The target is the BAG domain of BAG family molecular chaperone regulator 1B from Schizosaccharomyces pombe.

Target sequence: IEAYIDELQQDLVPKIEAFCQSSPASAQDVQDLHTRLSETLLARMIKLDAVNVEDDPEARLKRKEAIRLSQQYLSKLDSTK

Starting antibody Fv, with heavy (HC) and light (LC) chains each numbered sequentially: VH: QVQLQESGPGLVKPSETLSLTCTVSGFSISGYDWHWVRQAPGKGLEWLGVIYSSGRTRYNTPFTSRLTISVDTSKNQFSLKLSSVTAADTAVYYCARTDDSYFDHWGQGTLVTVSS VL: EIVLTQSPDFQSVTPKEKVTITCRASQSILDWLHWYQQKPDQSPKLLIKHATTLQSGIPSRFSGSGSGTDFTLTINSLEAEDAATYYCQQSYRFPDTFGQGTKLEIK

Modelled complex:
């Protein structure tokens, strides 16, 4: 769970924020980058959702919060295209 | 640990369908994106297409009418079908994995020859 | 489609020399440029991701630099095992494309 949040914060979030702030070179560039970033985020959410947290209530809460954060960034991507 | 292995016929006749399977071992196929890339003998690398963990596919433009990539999660496999092949489709075919957009794992490659 | 042009096509080098390979993109691809090594009869192996980030398990003599349209792969103090063909790949715009390759040979 912590590894997911670290990768999200350090690797993926900067790319998402740069996409949302950039002046796109073309409409095609915007659509392709949106696809790349959104599919990466979705793939990581699938991996996170598969993590076994049955024996740790604190881990379950952290996973739920990480999924919510990931959904917020997915919405941010969608609003920018 | 993570292993990808291509399998399928090494010889295919012109106009027929090339069919390959990539078997994934060491981890689940879910949560990653799966690509096919080929390399004609003595030539460079050519991206063919991807199937995303979401189930969505993208194909390189010359192949949009001939290429199908699919996943069988119960077998932990994904596959390629390329119809109406010609000698130009002779190549080593690689399966490859991403969870970003770079190919961090590659299969060993399998040579497919298109000849009558 | 984004064309990646590598330079040089071929280079014959002496061990322990510094080697520089360049990749130029036909349009800006920001830092969505990756480097691969392919030895004869082997599959490609990821070296550098997102222009500058060394892949886990790759020797530190490999490094990457650049952004936008001009990118460089550097091998400090070449080893005999580094004889291979090197490819750049972009993932900024569909379709993914590769450079034509740079073949390094050892003298």
């Amino acid at each position: 769970i912590e590894a997911y949040i670290d990768e999200l914060q350090q690797d993926l979030v900067p790319k998402i924020e740069a996409f949302c702030q950039s002046s796109p070179a073309s409409a095609q560039d915007v659509q392709d980058l949106h696809t790349r970033l959104s599919e990466t985020l979705l793939a990581r959410m699938i991996k996170l959702d598969a993590v076994n947290v049955e024996d740790d209530p604190e881990a379950r809460l952290k996973r739920k919060e990480a999924i919510r954060l990931s959904q917020q960034y997915l919405s941010k991507l969608d609003s920018t295209k | 640990q993570v292993q990808l292995q291509e399998s399928g016929p090494g010889l295919v006749k012109p106009s027929e369908t090339l069919s390959l399977t990539c078997t994934v071992s060491g981890f689940s196929i879910s949560g990653y994106d799966w690509h096919w890339v080929r390399q004609a003998p003595g030539k460079g690398l050519e991206w063919l297409g991807v199937i995303y963990s979401s189930g969505r596919t993208r194909y390189n433009t010359p192949f949009t009418s001939r290429l199908t990539i699919s996943v069988d999660t119960s077998k932990n496999q994904f596959s390629l079908k390329l119809s109406s092949v010609t000698a130009a489709d002779t190549a080593v075919y690689y399966c490859a994995r991403t969870d970003d957009s770079y190919f961090d794992h590659w299969g060993q490659g399998t040579l497919v020859t298109v000849s009558s | 489609e984004i064309v990646l042009t590598q330079s040089p096509d071929f280079q014959s080098v002496t061990p322990k020399e510094k080697v520089t390979i360049t990749c130029r993109a036909s349009q800006s691809i920001l830092d969505w440029l990756h480097w691969y090594q392919q030895k004869p009869d082997q599959s490609p192996k990821l070296l550098i991701k997102h222009a500058t980030t060394l892949q886990s398990g790759i020797p530190s003599r490999f490094s990457g630099s650049g952004s936008g349209t001009d990118f460089t792969l550097t091998i400090n103090s070449l080893e005999a095992e580094d004889a291979a063909t090197y490819y750049c790949q972009q993932s900024y715009r569909f379709p993914d494309t590769f450079g034509q390759g740079t073949k390094l040979e050892i003298k």

All structures and outcomes here are computed predictions, not measurements.

## Mutant 1

What follows from changing HC aspartate 100 to leucine and LC phenylalanine 94 to tyrosine?

Predicted affinity rises, and this mutant becomes the running best. HC Asp100 forms a salt bridge with target Lys15 but lies near the like-charged target Asp11. Leucine instead packs against target Asp11, Leu12 and Thr40, while LC Asp31 takes over the bridge. LC Tyr94 keeps phenylalanine's contacts with target Asp32, Thr35 and Arg36. Trading repulsion for packing may explain the gain, although neither mutation is tested alone.

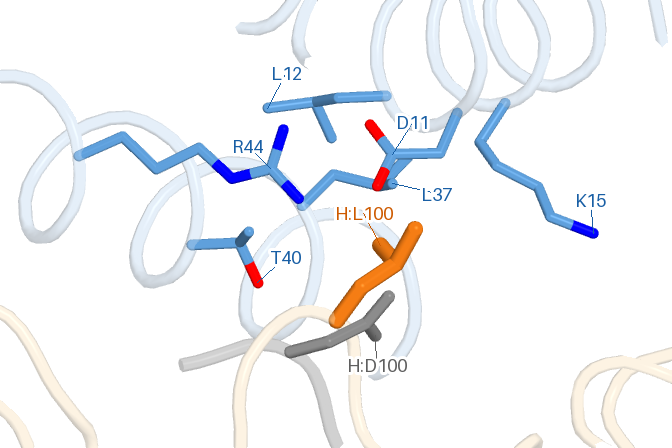
HC aspartate 100 to leucine, with the old side chain gray, the new one orange, and target residues including Asp11, Leu12, Lys15 and Thr40 blue. Here and below, any dashes link polar atoms that lie close in one sampled model; only those that persist from model to model count as bonds in the text.

## Mutant 2

What does HC glycine 31 to tyrosine do in CDR-H1?

Predicted affinity holds steady, so glycine stays. Glycine only grazes target Ala43, Ile46 and Lys47, whereas tyrosine rests against target Ile46, Lys47 and Ala50. Neighboring HC Tyr32 loses its own packing against that lysine, so one contact may simply replace another.

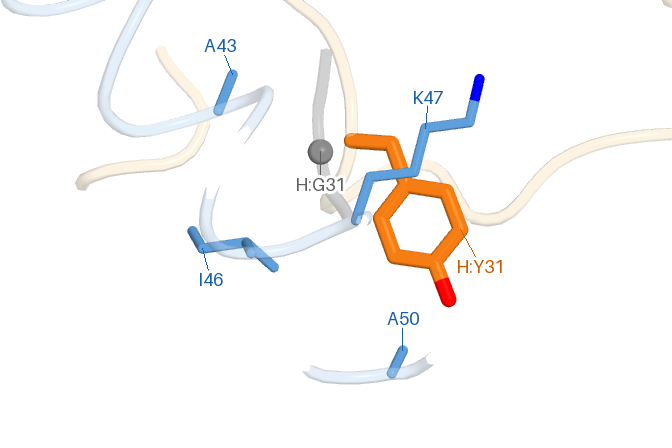
HC glycine 31 to tyrosine, beside target Ala43, Ile46, Lys47 and Ala50.

## Mutant 3

How does the design respond to HC serine 53 to leucine with LC tryptophan 32 to methionine?

Predicted affinity falls sharply, and both mutations are dropped. In CDR-L1, the broad ring of LC Trp32 covers target Lys15, Leu33 and Leu37, of which methionine reaches only Leu33. HC residue 53 shifts from target Ala43 to Ile46, and LC His50 loses its hydrogen bond to target Lys15. Reduced hydrophobic coverage is a plausible cause, but the HC mutation may contribute.

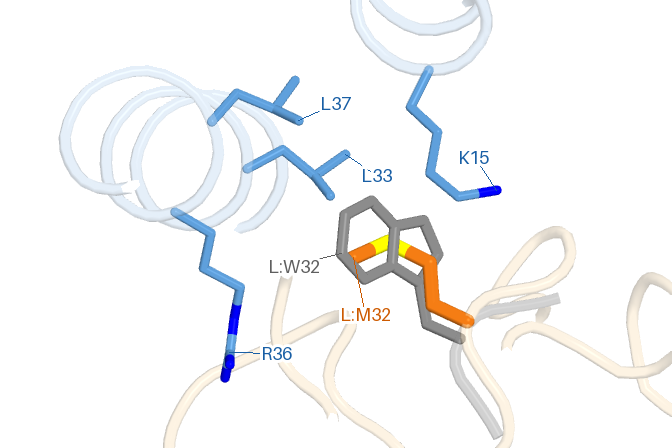
LC tryptophan 32 to methionine, with target Lys15, Leu33, Arg36 and Leu37.

## Mutant 4

What is the effect of LC tyrosine 92 to leucine in CDR-L3?

A slight rise in predicted affinity makes this the running best. Leucine preserves the packing against target Asp29 and Leu33 and adds a backbone hydrogen bond to target Arg36, although HC Arg58 loses its salt bridge to target Asp32. The smaller side chain may let the loop settle a little differently.

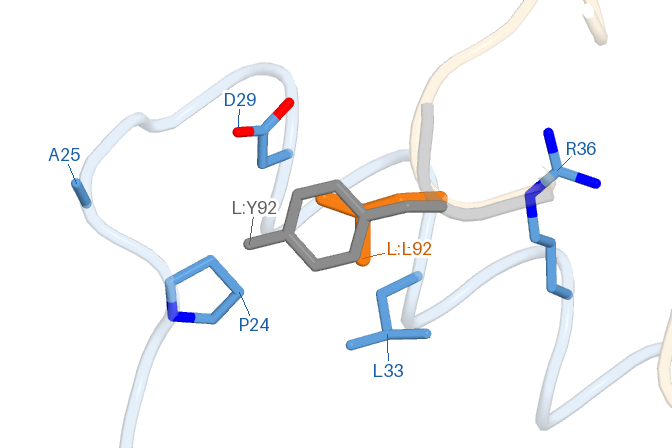
LC tyrosine 92 to leucine, near target Asp29, Leu33 and Arg36.

## Mutant 5

What if HC glycine 31 to glutamine accompanies LC leucine 92 to tyrosine?

Predicted affinity is essentially unchanged, and the running best stands. HC Gln31 packs against target Lys47, while the restored LC Tyr92 gives up the backbone hydrogen bond to target Arg36. The mutations may offset each other, or both effects may be too small to distinguish.

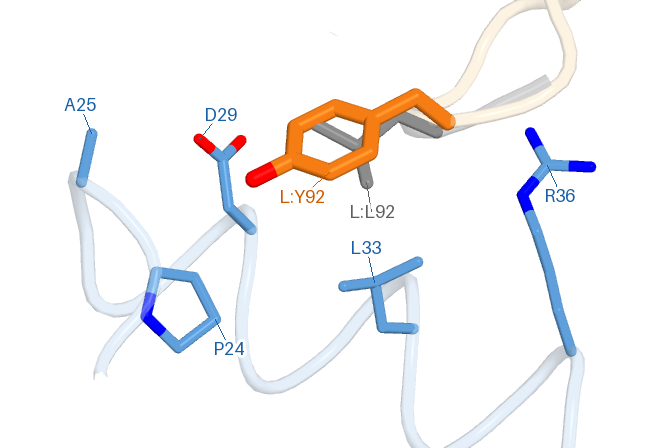
LC leucine 92 to tyrosine, near target Asp29, Leu33 and Arg36.

## Mutant 6

How does LC isoleucine 29 to valine fare?

Predicted affinity stays level, and isoleucine is retained. Neither side chain makes a lasting contact with the target from this CDR-L1 position, so trimming away one carbon probably matters little to the interface.

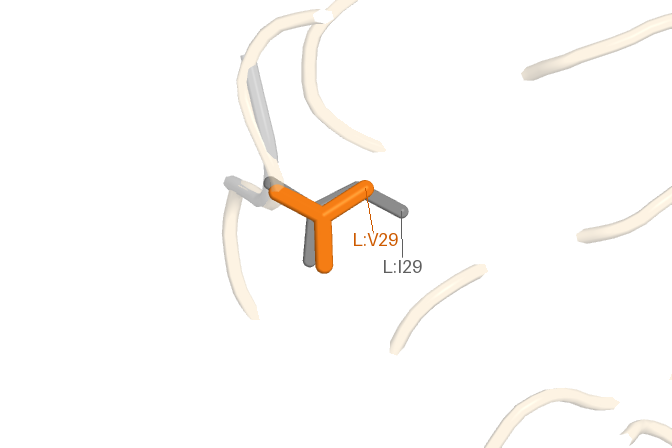
LC isoleucine 29 to valine, with no target residue near enough to draw.

## Mutant 7

What comes of pairing HC arginine 56 to histidine with LC tryptophan 32 to isoleucine?

Predicted affinity falls steeply, and neither mutation is kept. In the running best, HC Arg56 forms a salt bridge with target Glu39, and LC Trp32 lies against target Lys15, Leu33 and Leu37. The mutant cannot be placed reliably on the target, so its contacts are unknown. Another large loss on replacing LC Trp32 suggests that the ring matters, though both cases include a second mutation.

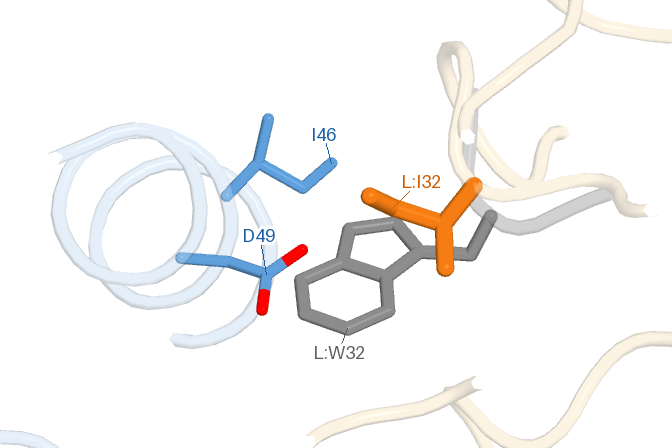
LC tryptophan 32 to isoleucine, with the old binder overlaid on the new pose and target Ile46 and Asp49 drawn.

## Mutant 8

What happens with HC arginine 58 to histidine and LC glutamine 27 to serine?

There is no clear change in predicted affinity, so the running best remains. HC Arg58 only brushes target Asp32 and Thr35 at this stage, and LC Gln27 hydrogen bonds to target Asp29. Neither replacement holds a steady contact, which suggests that these interactions are dispensable.

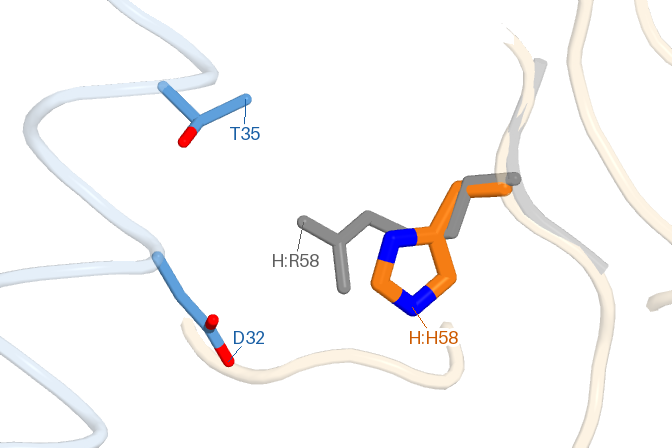
HC arginine 58 to histidine, with target Asp32 and Thr35.

## Mutant 9

Where does HC serine 30 to glutamine leave the design?

Predicted affinity is about the same, and serine stays. Despite its longer reach, glutamine merely skims target Ile46 and Lys47 from CDR-H1, just as serine does.

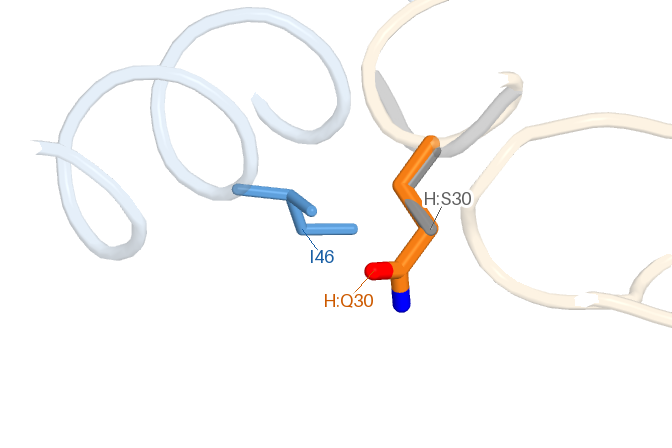
HC serine 30 to glutamine, beside target Ile46.

## Mutant 10

What do HC arginine 56 to asparagine and LC leucine 92 to histidine do together?

They leave predicted affinity level and are not carried forward. HC Asn56 replaces the salt bridge to target Glu39 with a hydrogen bond. LC His92 still packs against target Asp29 and Leu33, but both it and LC Arg93 lack the earlier backbone hydrogen bonds to target Arg36. A positive charge at HC position 56 therefore seems optional, which points further toward the lost tryptophan in mutant 7.

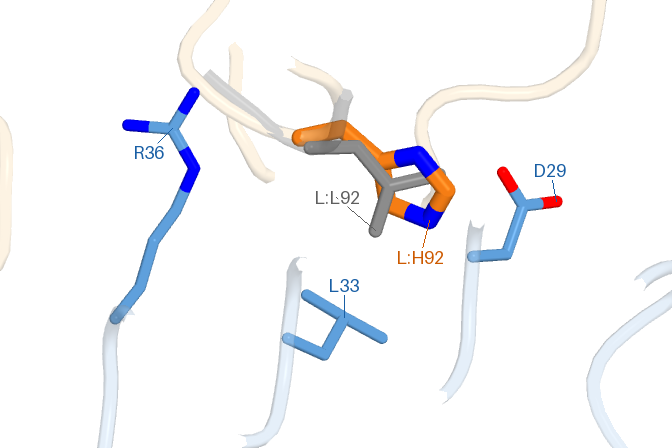
LC leucine 92 to histidine, with target Asp29, Leu33 and Arg36.

## Mutant 11

What results from LC serine 91 to methionine in CDR-L3?

Predicted affinity falls by a wide margin, so serine is kept. Methionine retains the backbone hydrogen bond to target Arg36 and adds packing against it. Elsewhere, HC Leu100 loses its packing against target Asp11, as does LC Leu92 against target Asp29. Extra bulk beside the arginine may push neighboring parts of the interface out of position.

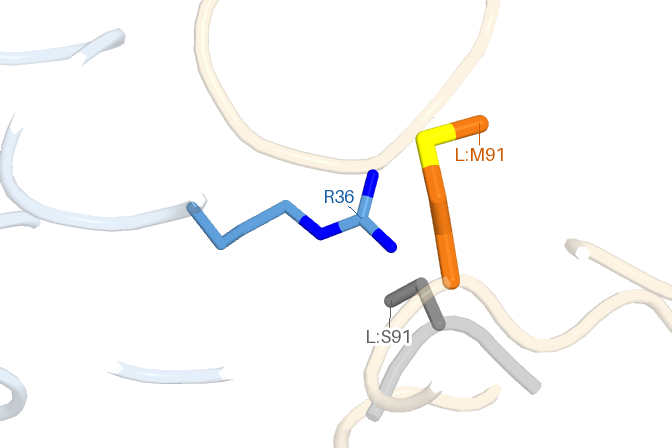
LC serine 91 to methionine, beside target Arg36.

## Mutant 12

How does HC serine 101 to glutamine fare alongside LC tyrosine 94 to histidine?

The result is a large fall in predicted affinity, and both mutations are discarded. HC Gln101 hydrogen bonds to and packs against target Arg36, which serine scarcely reaches. LC His94, however, loses tyrosine's backbone hydrogen bond to target Asp32 and its packing across target Asp32, Thr35 and Arg36. LC Trp32 also slips off target Leu33. The smaller ring, crowding around the arginine, or both could be responsible.

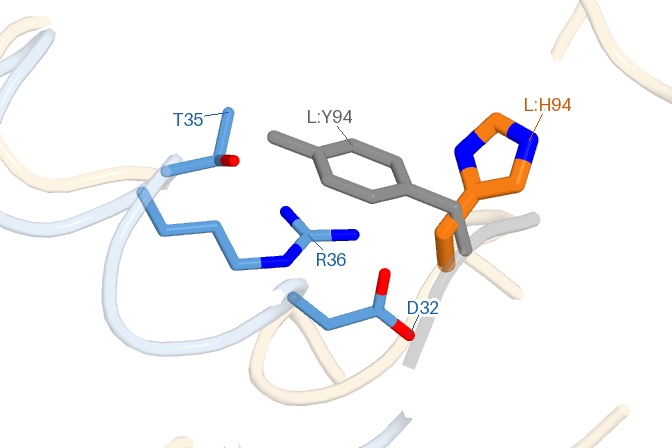
LC tyrosine 94 to histidine, with target Asp32, Thr35 and Arg36.

## Mutant 13

What follows from LC leucine 92 to glutamine?

Predicted affinity hardly moves, and leucine remains. Glutamine hydrogen bonds to target Asp29 instead of packing against it, while keeping the packing against target Leu33 and the backbone hydrogen bond to target Arg36. With both an acidic and a nonpolar neighbor, this position appears to accept either polar or nonpolar side chains.

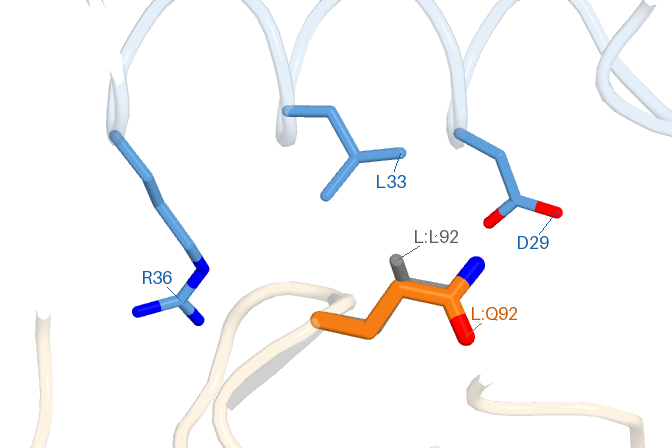
LC leucine 92 to glutamine, with target Asp29, Leu33 and Arg36.

## Mutant 14

What is the effect of HC tryptophan 34 to leucine in CDR-H1?

Predicted affinity rises slightly, giving a new running best. Neither residue touches the target consistently, so the effect is presumably indirect. HC Arg58 regains its salt bridge to target Asp32, but that bridge also returns in mutants 5, 11 and 12, none of which improves. The contacts do not clearly explain the gain.

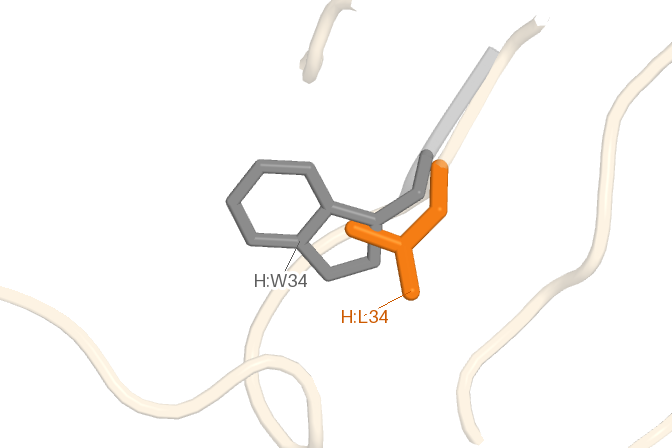
HC tryptophan 34 to leucine, with no target residue near enough to draw.

## What the predictions favor

The best design overall carries HC tryptophan 34 to leucine, HC aspartate 100 to leucine, LC tyrosine 92 to leucine and LC phenylalanine 94 to tyrosine. Its predicted affinity is far above that of the starting design, and its interface is modelled with moderate confidence.

Final design: VH: QVQLQESGPGLVKPSETLSLTCTVSGFSISGYDLHWVRQAPGKGLEWLGVIYSSGRTRYNTPFTSRLTISVDTSKNQFSLKLSSVTAADTAVYYCARTDLSYFDHWGQGTLVTVSS VL: EIVLTQSPDFQSVTPKEKVTITCRASQSILDWLHWYQQKPDQSPKLLIKHATTLQSGIPSRFSGSGSGTDFTLTINSLEAEDAATYYCQQSLRYPDTFGQGTKLEIK

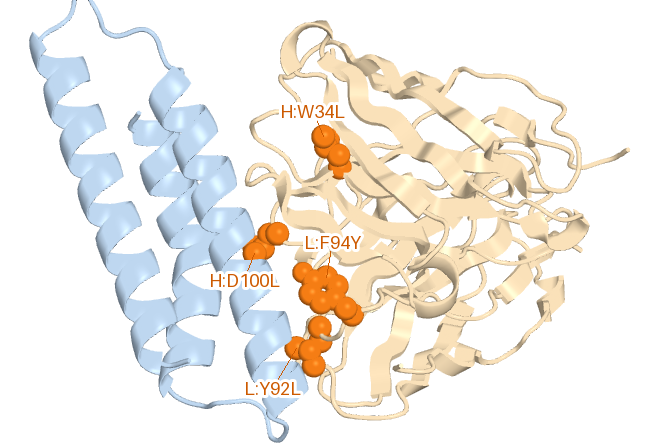
The final complex, with the target pale blue, the binder pale orange and side chains that differ from the start as orange spheres.

The predictions favor nonpolar coverage of the target's helices: leucine at HC position 100 against target Asp11, Leu12 and Thr40, tryptophan at LC position 32 across target Lys15, Leu33 and Leu37, and a large aromatic ring at LC position 94 over target Asp32, Thr35 and Arg36. Each of these preferences is inferred from paired mutations.

Target Arg36 is held by LC Asp96 and backbone hydrogen bonds from LC residues 91 to 93, and the predictions favor keeping small residues beside it, namely LC Ser91 and perhaps HC Ser101. Complementary charges complete the modelled site, with LC Asp31 meeting target Lys15, LC Arg93 meeting target Asp29, and HC Asp99 meeting target Arg44 and Lys47. Leucine is slightly preferred to tryptophan at HC position 34, while LC position 92 tolerates varied side chains.

The predictions argue against shrinking the aromatic rings at LC positions 32 and 94, crowding target Arg36, and probably an acidic residue at HC position 100. Larger side chains at HC positions 30 and 31 bring no clear predicted benefit.